Editing a nanobody against a winged helix protein

The target was a winged helix DNA-binding domain-containing protein from Polynucleobacter.

Target sequence: MGNTYLRFFRLMSAINNPAFPTLDDTSRKILEVVSAEAYLSNRYLTVKQLIEMNALGSKANLHSRLLGLVESGYIKLVPQSDARYKDIIPTAKTKKYFDTLSKAIKKSLEA

Starting nanobody, numbered sequentially along the chain: QVQLQESGGGLVQAGGSLRLSCAASGNVNNFAFNGWYRQAPGKEREFVAAINFFDRLRYADSVKGRFTISRDNAKNTVYLQMNSLKPEDTAVYYCASENGRYWGQGTQVTVSS

This is the structural model for those sequences.
């Protein structure tokens, strides 16, 4: 079977992995964007930077989803030394979320 | 809000090994990634190695294969294992976190020929 993405999708589907958390599309995109910036650039996005990403959604919707991610324990909002800016810091829960996905991608590559 | 303390520096002969430690204290819940930098006398501070919150490893070309960075999250400590040391590795080694926002005081590493 040569399509890694379809194998990965099946492995992570609710039918085959019901314990894996289900996030709405916008919340997942926020986690992806924040975590990719931390992983690739060693930087945390600020709340202002995130909610101004029009491609992800309206400012109000992004802010609401961001607060939901705080409440669910995926991120923390931490003021910078300039308190006008808050960093979006992924928690261990977010790391586990992406580690689980990464393991599934790796498994999808195996024969 | 985070304090970093290096340890493990010293004098060692070329070809030898040292392990540096960087212990973090204070508001450690925000301690996401750590890097090692070094500064030889009369030179600018240079990057050595880094590990971020998602375990992405980065090394300067001059230390690849000889140095290994690792982390013990239970102890809030980052380690730099330095093997096959050379006189050009002689420097003060600094631990930094959060993209250079917090720095330790430095630990001297001296490699004699």
């Amino acid at each position: 079977m040569g399509n890694t993405y379809l194998r990965f999708f099946r492995l992570m589907s609710a039918i085959n992995n019901p314990a894996f958390p289900t996030l709405d599309d916008t919340s997942r995109k926020i986690l992806e964007v924040v975590s990719a910036e931390a992983y690739l650039s060693n930087r945390y996005l600020t709340v202002k930077q995130l909610i101004e990403m029009n491609a992800l959604g309206s400012k109000a919707n992004l802010h609401s989803r961001l607060l939901g991610l705080v409440e669910s324990g995926y991120i923390k909002l931490v003021p910078q030394s300039d308190a006008r800016y808050k960093d979006i810091i992924p928690t261990a829960k977010t790391k586990k979320y992406f580690d689980t996905l990464s393991k599934a991608i790796k498994k999808s590559l195996e024969a | 809000q985070v304090q970093l303390q290096e340890s493990g520096g010293g004098l060692v002969q070329a070809g030898g090994s040292l392990r540096l430690s960087c212990a973090a204290s204070g508001n450690v819940n925000n301690f996401a990634f750590n890097g090692w930098y070094r500064q030889a006398p009369g030179k600018e501070r240079e990057f050595v190695a880094a590990i971020n919150f998602f375990d992405r490893l980065r090394y300067a070309d001059s230390v690849k294969g000889r140095f290994t960075i690792s982390r013990d999250n239970a102890k809030n400590t980052v380690y730099l294992q330095m093997n096959s040391l050379k006189p050009e590795d002689t420097a003060v080694y600094y631990c930094a976190s959060e993209n250079g926002r917090y720095w330790g005081q430095g630990t001297q590493v001296t490699v004699s020929s």

Every structure and every effect described here came from computational prediction rather than measurement.

Round 1 combined Phe33His, Asn52Gln, Asp55Ser and Asn99Gln, and in predicted binding it was a step backward from the starting design. Neither nanobody could be placed reliably on the target, so contacts could not explain the decline.

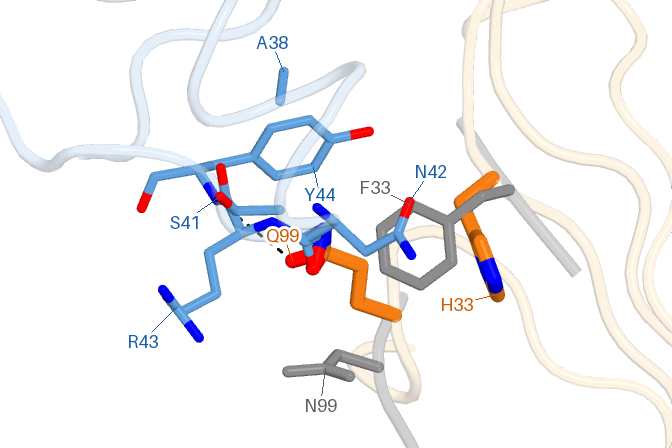
Asn99Gln and Phe33His are shown with target Ala38, Asn42 and Tyr44, with old side chains in gray, new ones in orange and target residues in blue. Dashes in these pictures mark polar contacts in a single prediction; a bond that most other predictions lack is treated as absent in the text.

Round 2 compared Arg56Gln with the starting design, and the computed outcome was negative for binding. Again there was no dependable pose to interpret, and this CDR2 arginine stayed.

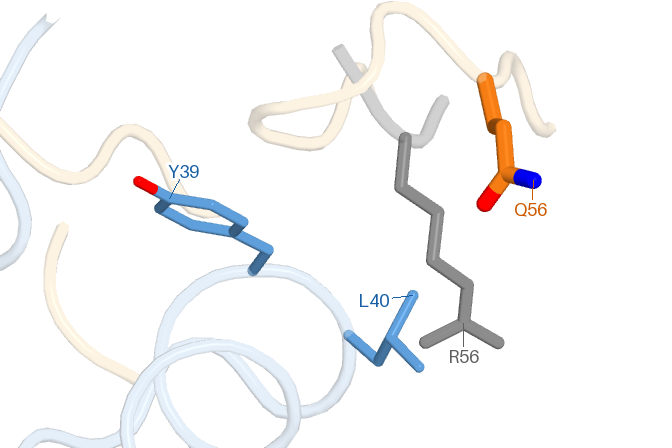
Arg56Gln is shown with target Tyr39 and Leu40.

After Phe31Met and Phe53Val in round 3, predicted binding was stronger. The nanobody now had a defined pose, with Val53 in CDR2 resting against target Pro90 and Thr91, and Met31 in CDR1 grazing target Thr91 and Ala92. Removing a bulky ring may have let the loops settle, though neither edit could be credited alone. Both were carried forward.

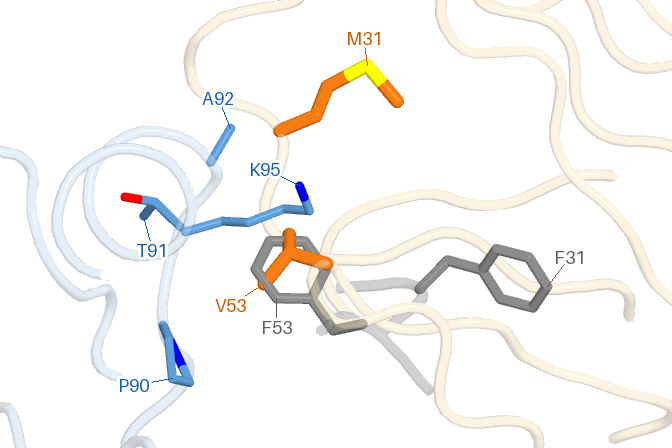
Phe53Val and Phe31Met are shown with target Pro90, Thr91, Ala92 and Lys95.

With Phe54Val in place in round 4, modelled binding was far weaker than for the best design so far. The CDR2 phenylalanine had lain against target Ser35, Ala38, Tyr39, Pro90 and Lys95, and without it the pose became uncertain. Valine is also hydrophobic, but was probably too short to span this patch between helices.

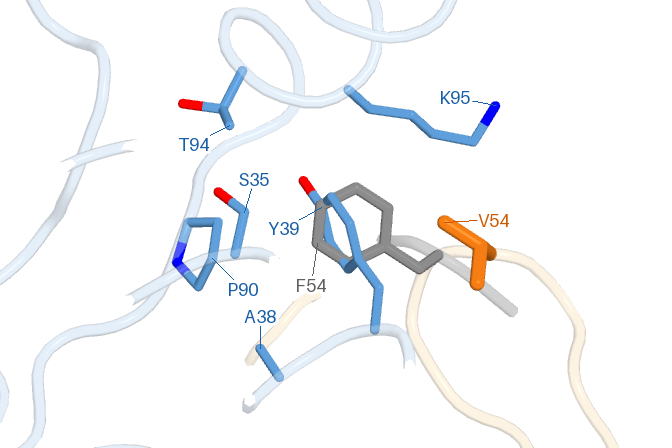
Phe54Val is shown with target Ser35, Ala38, Tyr39, Pro90 and Lys95.

Round 5 checked Ala32Ile, Val53Ser, Phe54Lys and Arg56Tyr together, and predicted affinity went sharply down. Besides the packing at nanobody positions 53 and 54, Ala32 had met target Ile89, and Arg56 had lain along target Tyr39 and Asn42 while hydrogen bonding to the Tyr39 backbone. No reliable pose remained. Losing Phe54 might have been enough, so the other edits could not be judged.

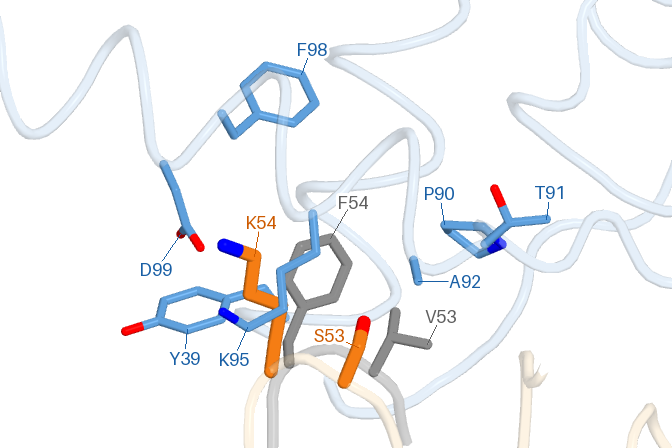
Phe54Lys and Val53Ser are overlaid on the earlier pose with target Tyr39, Pro90, Thr91 and Lys95.

In terms of predicted binding, Arg58Leu in round 6 was a large step backward. This CDR2 arginine had only brushed target Asn42, yet the leucine variant could not be placed with confidence. So light a contact did not explain the size of the loss.

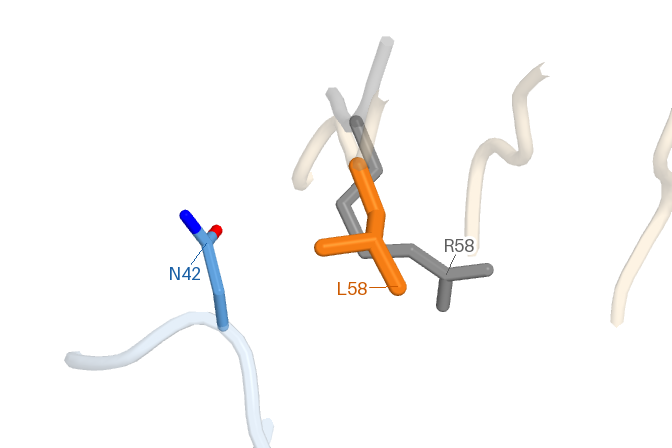
Arg58Leu is shown with target Asn42.

Round 7 set Phe33Ser and Phe54Ile against the best design so far, with a strongly negative computed outcome for binding. Nanobody Phe33 had only skimmed target Tyr44, whereas Phe54 had filled the patch around target Tyr39 and Pro90. The pose became unreliable, consistent with a branched side chain being a poor substitute for the ring at 54, although the edits were not separated.

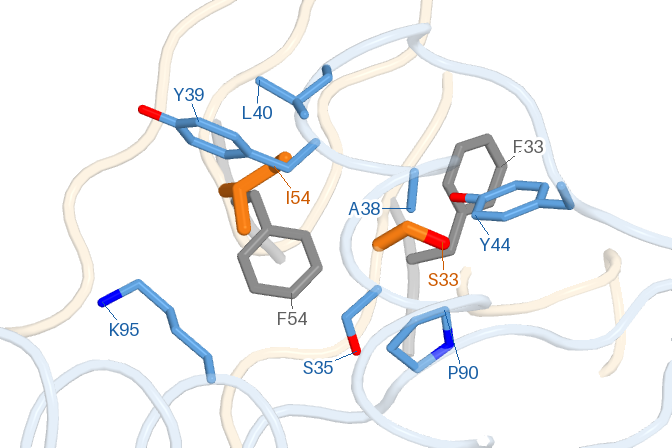
Phe54Ile and Phe33Ser are overlaid on the earlier pose with target Ala38, Tyr39, Tyr44 and Pro90.

Predicted binding after Met31Tyr, Phe33Asn, Val53Phe and Phe54Asn in round 8 was far weaker. The edits put rings back at nanobody positions 31 and 53, beside target Thr91, and replaced the rings facing target Tyr44 and Tyr39 with small polar amides. No trustworthy pose emerged to show which mattered most.

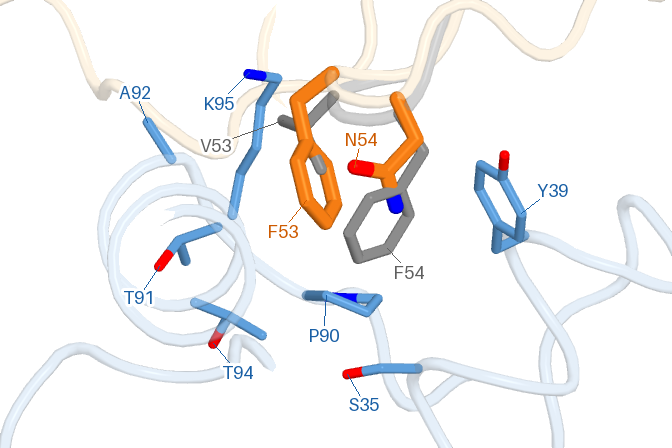
Phe54Asn and Val53Phe are overlaid on the earlier pose with target Tyr39, Pro90, Thr91 and Lys95.

With Val53Ile in round 9, expected binding was about the same as for the best design so far. Isoleucine kept the contact with target Pro90 and traded Thr91 for Ala92 and Lys95. Elsewhere, nanobody Asn52 gained a hydrogen bond to target Asn42, and nanobody Asn99 met target Tyr44. The site apparently tolerated a slightly larger branched hydrophobic residue, but the added contacts brought no benefit and valine stayed.

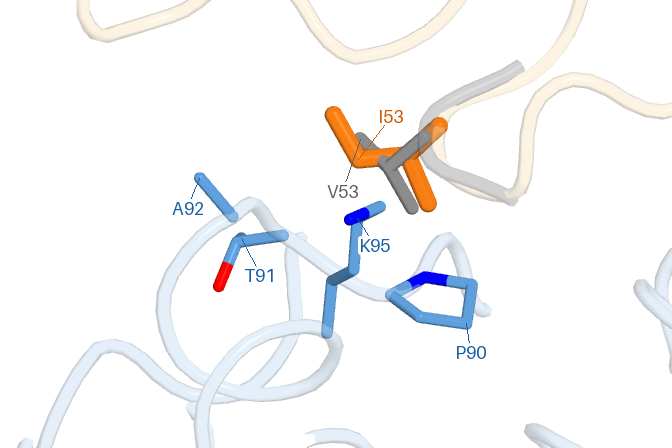
Val53Ile is shown with target Pro90, Thr91, Ala92 and Lys95.

Round 10 tested Asn29Asp, and predicted affinity went up. The CDR1 asparagine had scarcely reached target Ala92. Aspartate formed a salt bridge with target Lys96, and its backbone hydrogen bonded to that of target Lys93. Adding a negative charge with little change in shape probably drew the loop against this lysine-rich helix. The edit was kept.

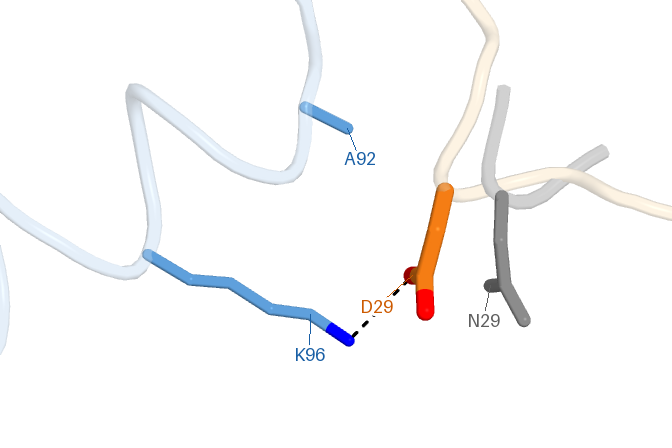
Asn29Asp is shown with target Ala92 and Lys96.

For modelled binding, Asn52Ala in round 11 was a major setback. The CDR2 asparagine had hydrogen bonded to the backbone of target Ala38, which a methyl side chain cannot do. The variant had no dependable pose, suggesting that this bond helped to position the loop.

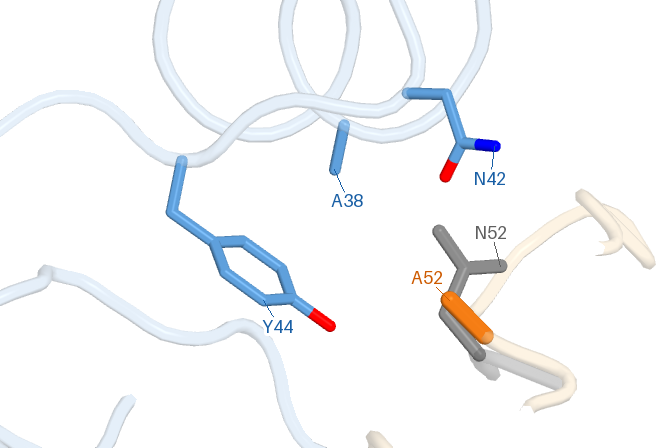
Asn52Ala is overlaid on the earlier pose with target Ala38, Asn42 and Tyr44.

Round 12 compared Val53Phe, Phe54Tyr, Arg56Ser and Arg58Tyr with the best design so far, and the computed effect on binding was strongly negative. These CDR2 positions had covered the surface around target Pro90, Tyr39 and Asn42, including the hydrogen bond to the Tyr39 backbone. The pose became uncertain, and no single edit could be blamed.

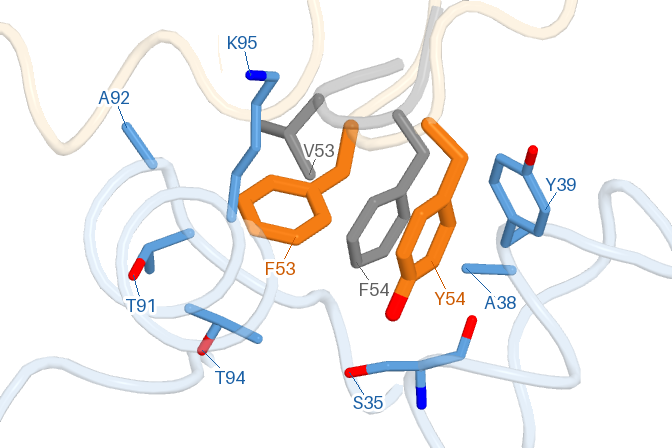
Phe54Tyr and Val53Phe are overlaid on the earlier pose with target Ser35, Tyr39, Thr91 and Lys95.

After Leu57Pro in round 13, predicted binding was essentially unchanged. This CDR2 position hydrogen bonded to target Asn42 through its backbone both before and after, which may be why the side chain mattered little. Packing against target Lys76 shifted from nanobody Asn30 to Ala32. Leucine was retained for the next round.

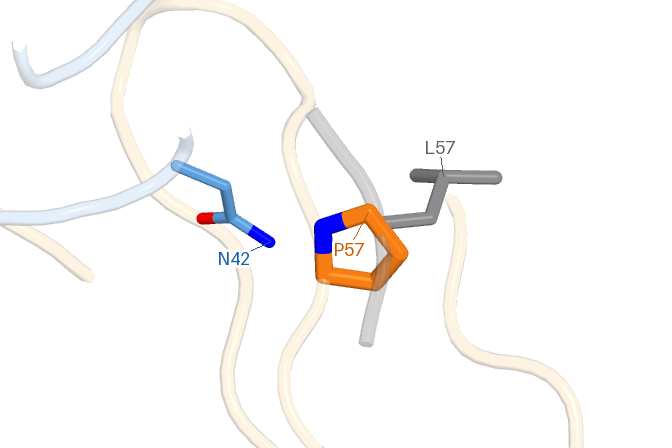
Leu57Pro is shown with target Asn42.

With Phe33Gly in round 14, modelled binding was stronger than for the best design so far. The CDR1 ring had made only glancing contact with target Tyr44, and glycine made no steady contact at all. However, Glu98 in CDR3 now lay against that tyrosine and hydrogen bonded to it, so removing the ring may have made room for a better partner. The edit was kept, although nanobody Asn30 and Glu98 lost their packing against target Lys76, as did nanobody Ala32 against target Ile89.

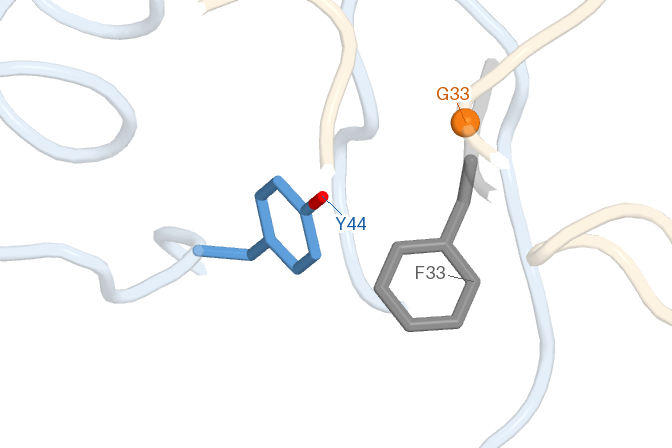
Phe33Gly is shown with target Tyr44.

Round 15 checked Val53Asn, and predicted affinity fell steeply. The nanobody's valine had nestled among target Pro90, Thr91, Ala92 and Lys95, whereas asparagine gave no reliable pose. A polar amide probably gained too little on this largely nonpolar surface to repay the cost of shedding water.

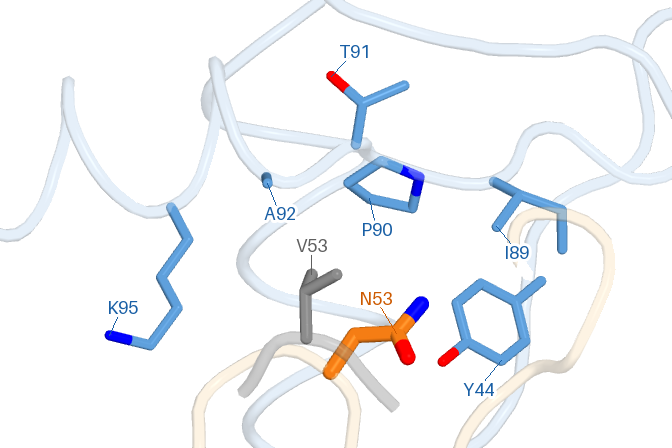
Val53Asn is shown with target Pro90, Thr91, Ala92 and Lys95.

In predicted binding, Arg58Pro in round 16 was a long step backward. Proline sat more closely against target Asn42 than arginine had, but contacts in CDR1 disappeared. Nanobody Asp29 lost its bonds to target Lys93 and Lys96, and nanobody Met31 lost a backbone hydrogen bond with target Ala92. Since leucine had also fared badly here, Arg58 may have helped to maintain the overall binding orientation.

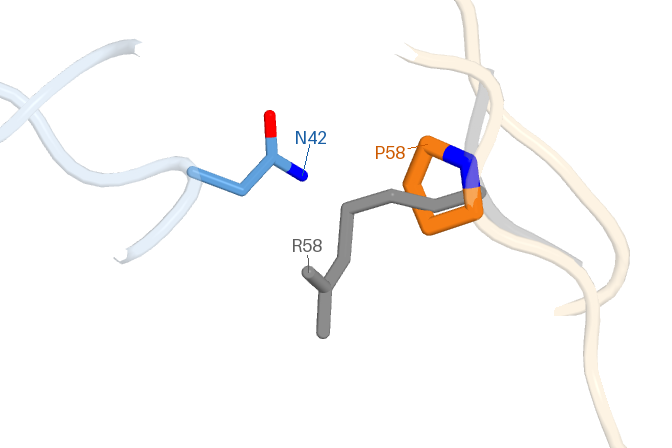
Arg58Pro is shown with target Asn42, with the old nanobody laid onto the new pose.

Round 17 set Asn99Asp against the best design so far, and the computed outcome was positive for binding. This CDR3 residue made only faint contact with target Lys76 and Val78 before and after, so contacts did not explain the gain. Longer-range attraction between the new carboxylate and the lysine was one possibility. The edit was carried forward.

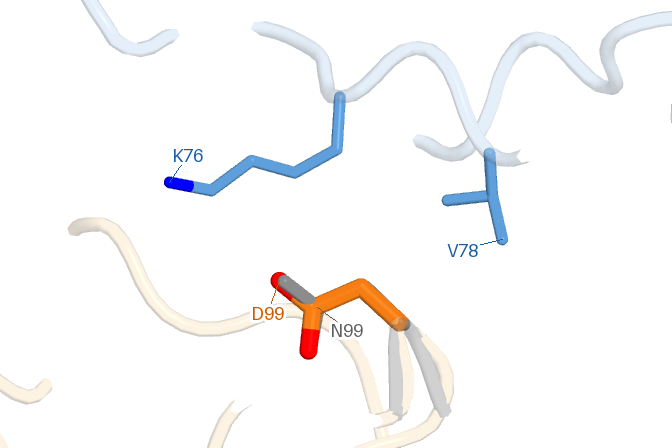
Asn99Asp is shown with target Lys76 and Val78.

Expected binding after Val53Leu and Phe54Tyr in round 18 was much weaker. Leucine kept target Thr91 but lost Pro90, Ala92 and Lys95. Tyrosine gained a hydrogen bond to target Ser35, yet also lost Pro90. The new bond apparently could not make up for the poorer fit, though each edit's share was unknown.

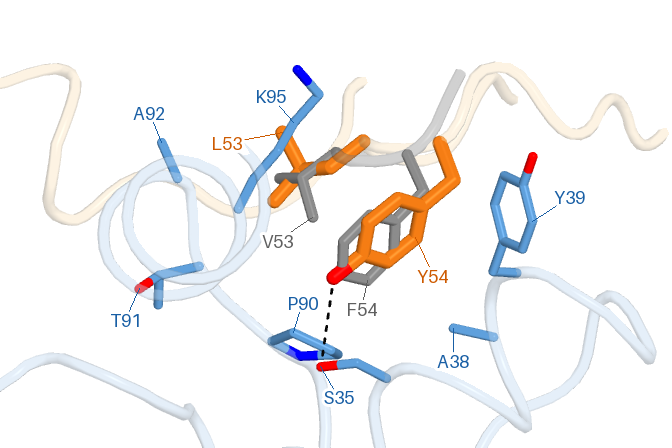
Phe54Tyr and Val53Leu are shown with target Ser35, Tyr39, Pro90 and Thr91.

With Val28Ile, Asn30Asp, Asn34Pro and Leu57Pro in round 19, predicted binding was stronger than for the best design so far. Nanobody position 30 exchanged a backbone hydrogen bond to target Lys76 for a salt bridge, and nanobody Asp99 also paired with that lysine. The nanobody's Asp29 and Asn52 gained packing against target Lys93 and Tyr44, respectively. Like the residues they replaced, Ile28 grazed target Ala92, Pro34 made no steady contact, and Pro57 bonded through its backbone to target Asn42. Charge pairing was a plausible cause, as was loop stiffening by the prolines, but neither was isolated. All four edits were kept.

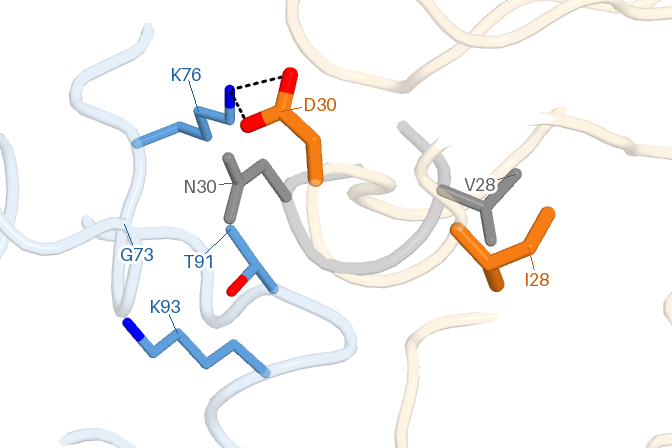
Asn30Asp and Val28Ile are shown with target Gly73, Lys76, Thr91 and Lys93.

The round 19 design was the best overall, with a confidently modelled interface and far stronger predicted binding than the start. It carried Val28Ile, Asn29Asp, Asn30Asp, Phe31Met, Phe33Gly, Asn34Pro, Phe53Val, Leu57Pro and Asn99Asp.

Final sequence: QVQLQESGGGLVQAGGSLRLSCAASGNIDDMAGPGWYRQAPGKEREFVAAINVFDRPRYADSVKGRFTISRDNAKNTVYLQMNSLKPEDTAVYYCASEDGRYWGQGTQVTVSS

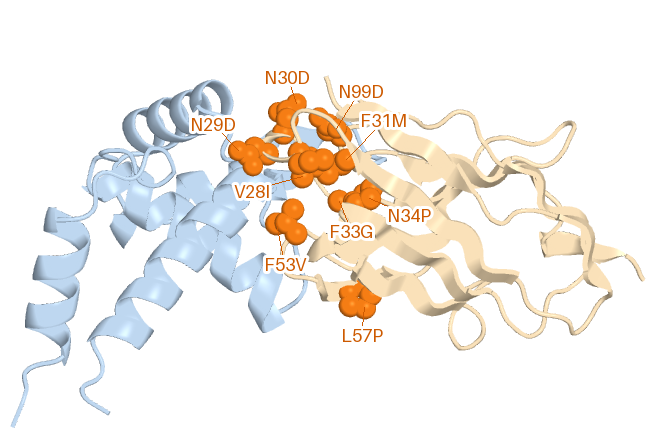
The final complex is shown with the target in pale blue, the nanobody in pale orange and side chains that differ from the start as orange spheres.

Against this target, the predictions favored a closely fitted hydrophobic center in CDR2: phenylalanine at 54 against target Ala38, Tyr39, Pro90 and Lys95, with valine or isoleucine beside it at 53. Around that center, they favored nanobody Asn52 and Arg56, which hydrogen bonded to the target backbone, and arginine at 58. Farther out, they favored aspartate at 29 facing target Lys96 and at 99 facing target Lys76, with aspartate at 30 supported only as part of a group. Glycine at 33 appeared to let nanobody Glu98 reach target Tyr44.

The predictions argued against replacing nanobody Phe54, putting a polar residue at 53, removing the amide at 52, or placing leucine or proline at 58. Leucine and phenylalanine at 53 also looked unfavorable, although they were only compared alongside other edits.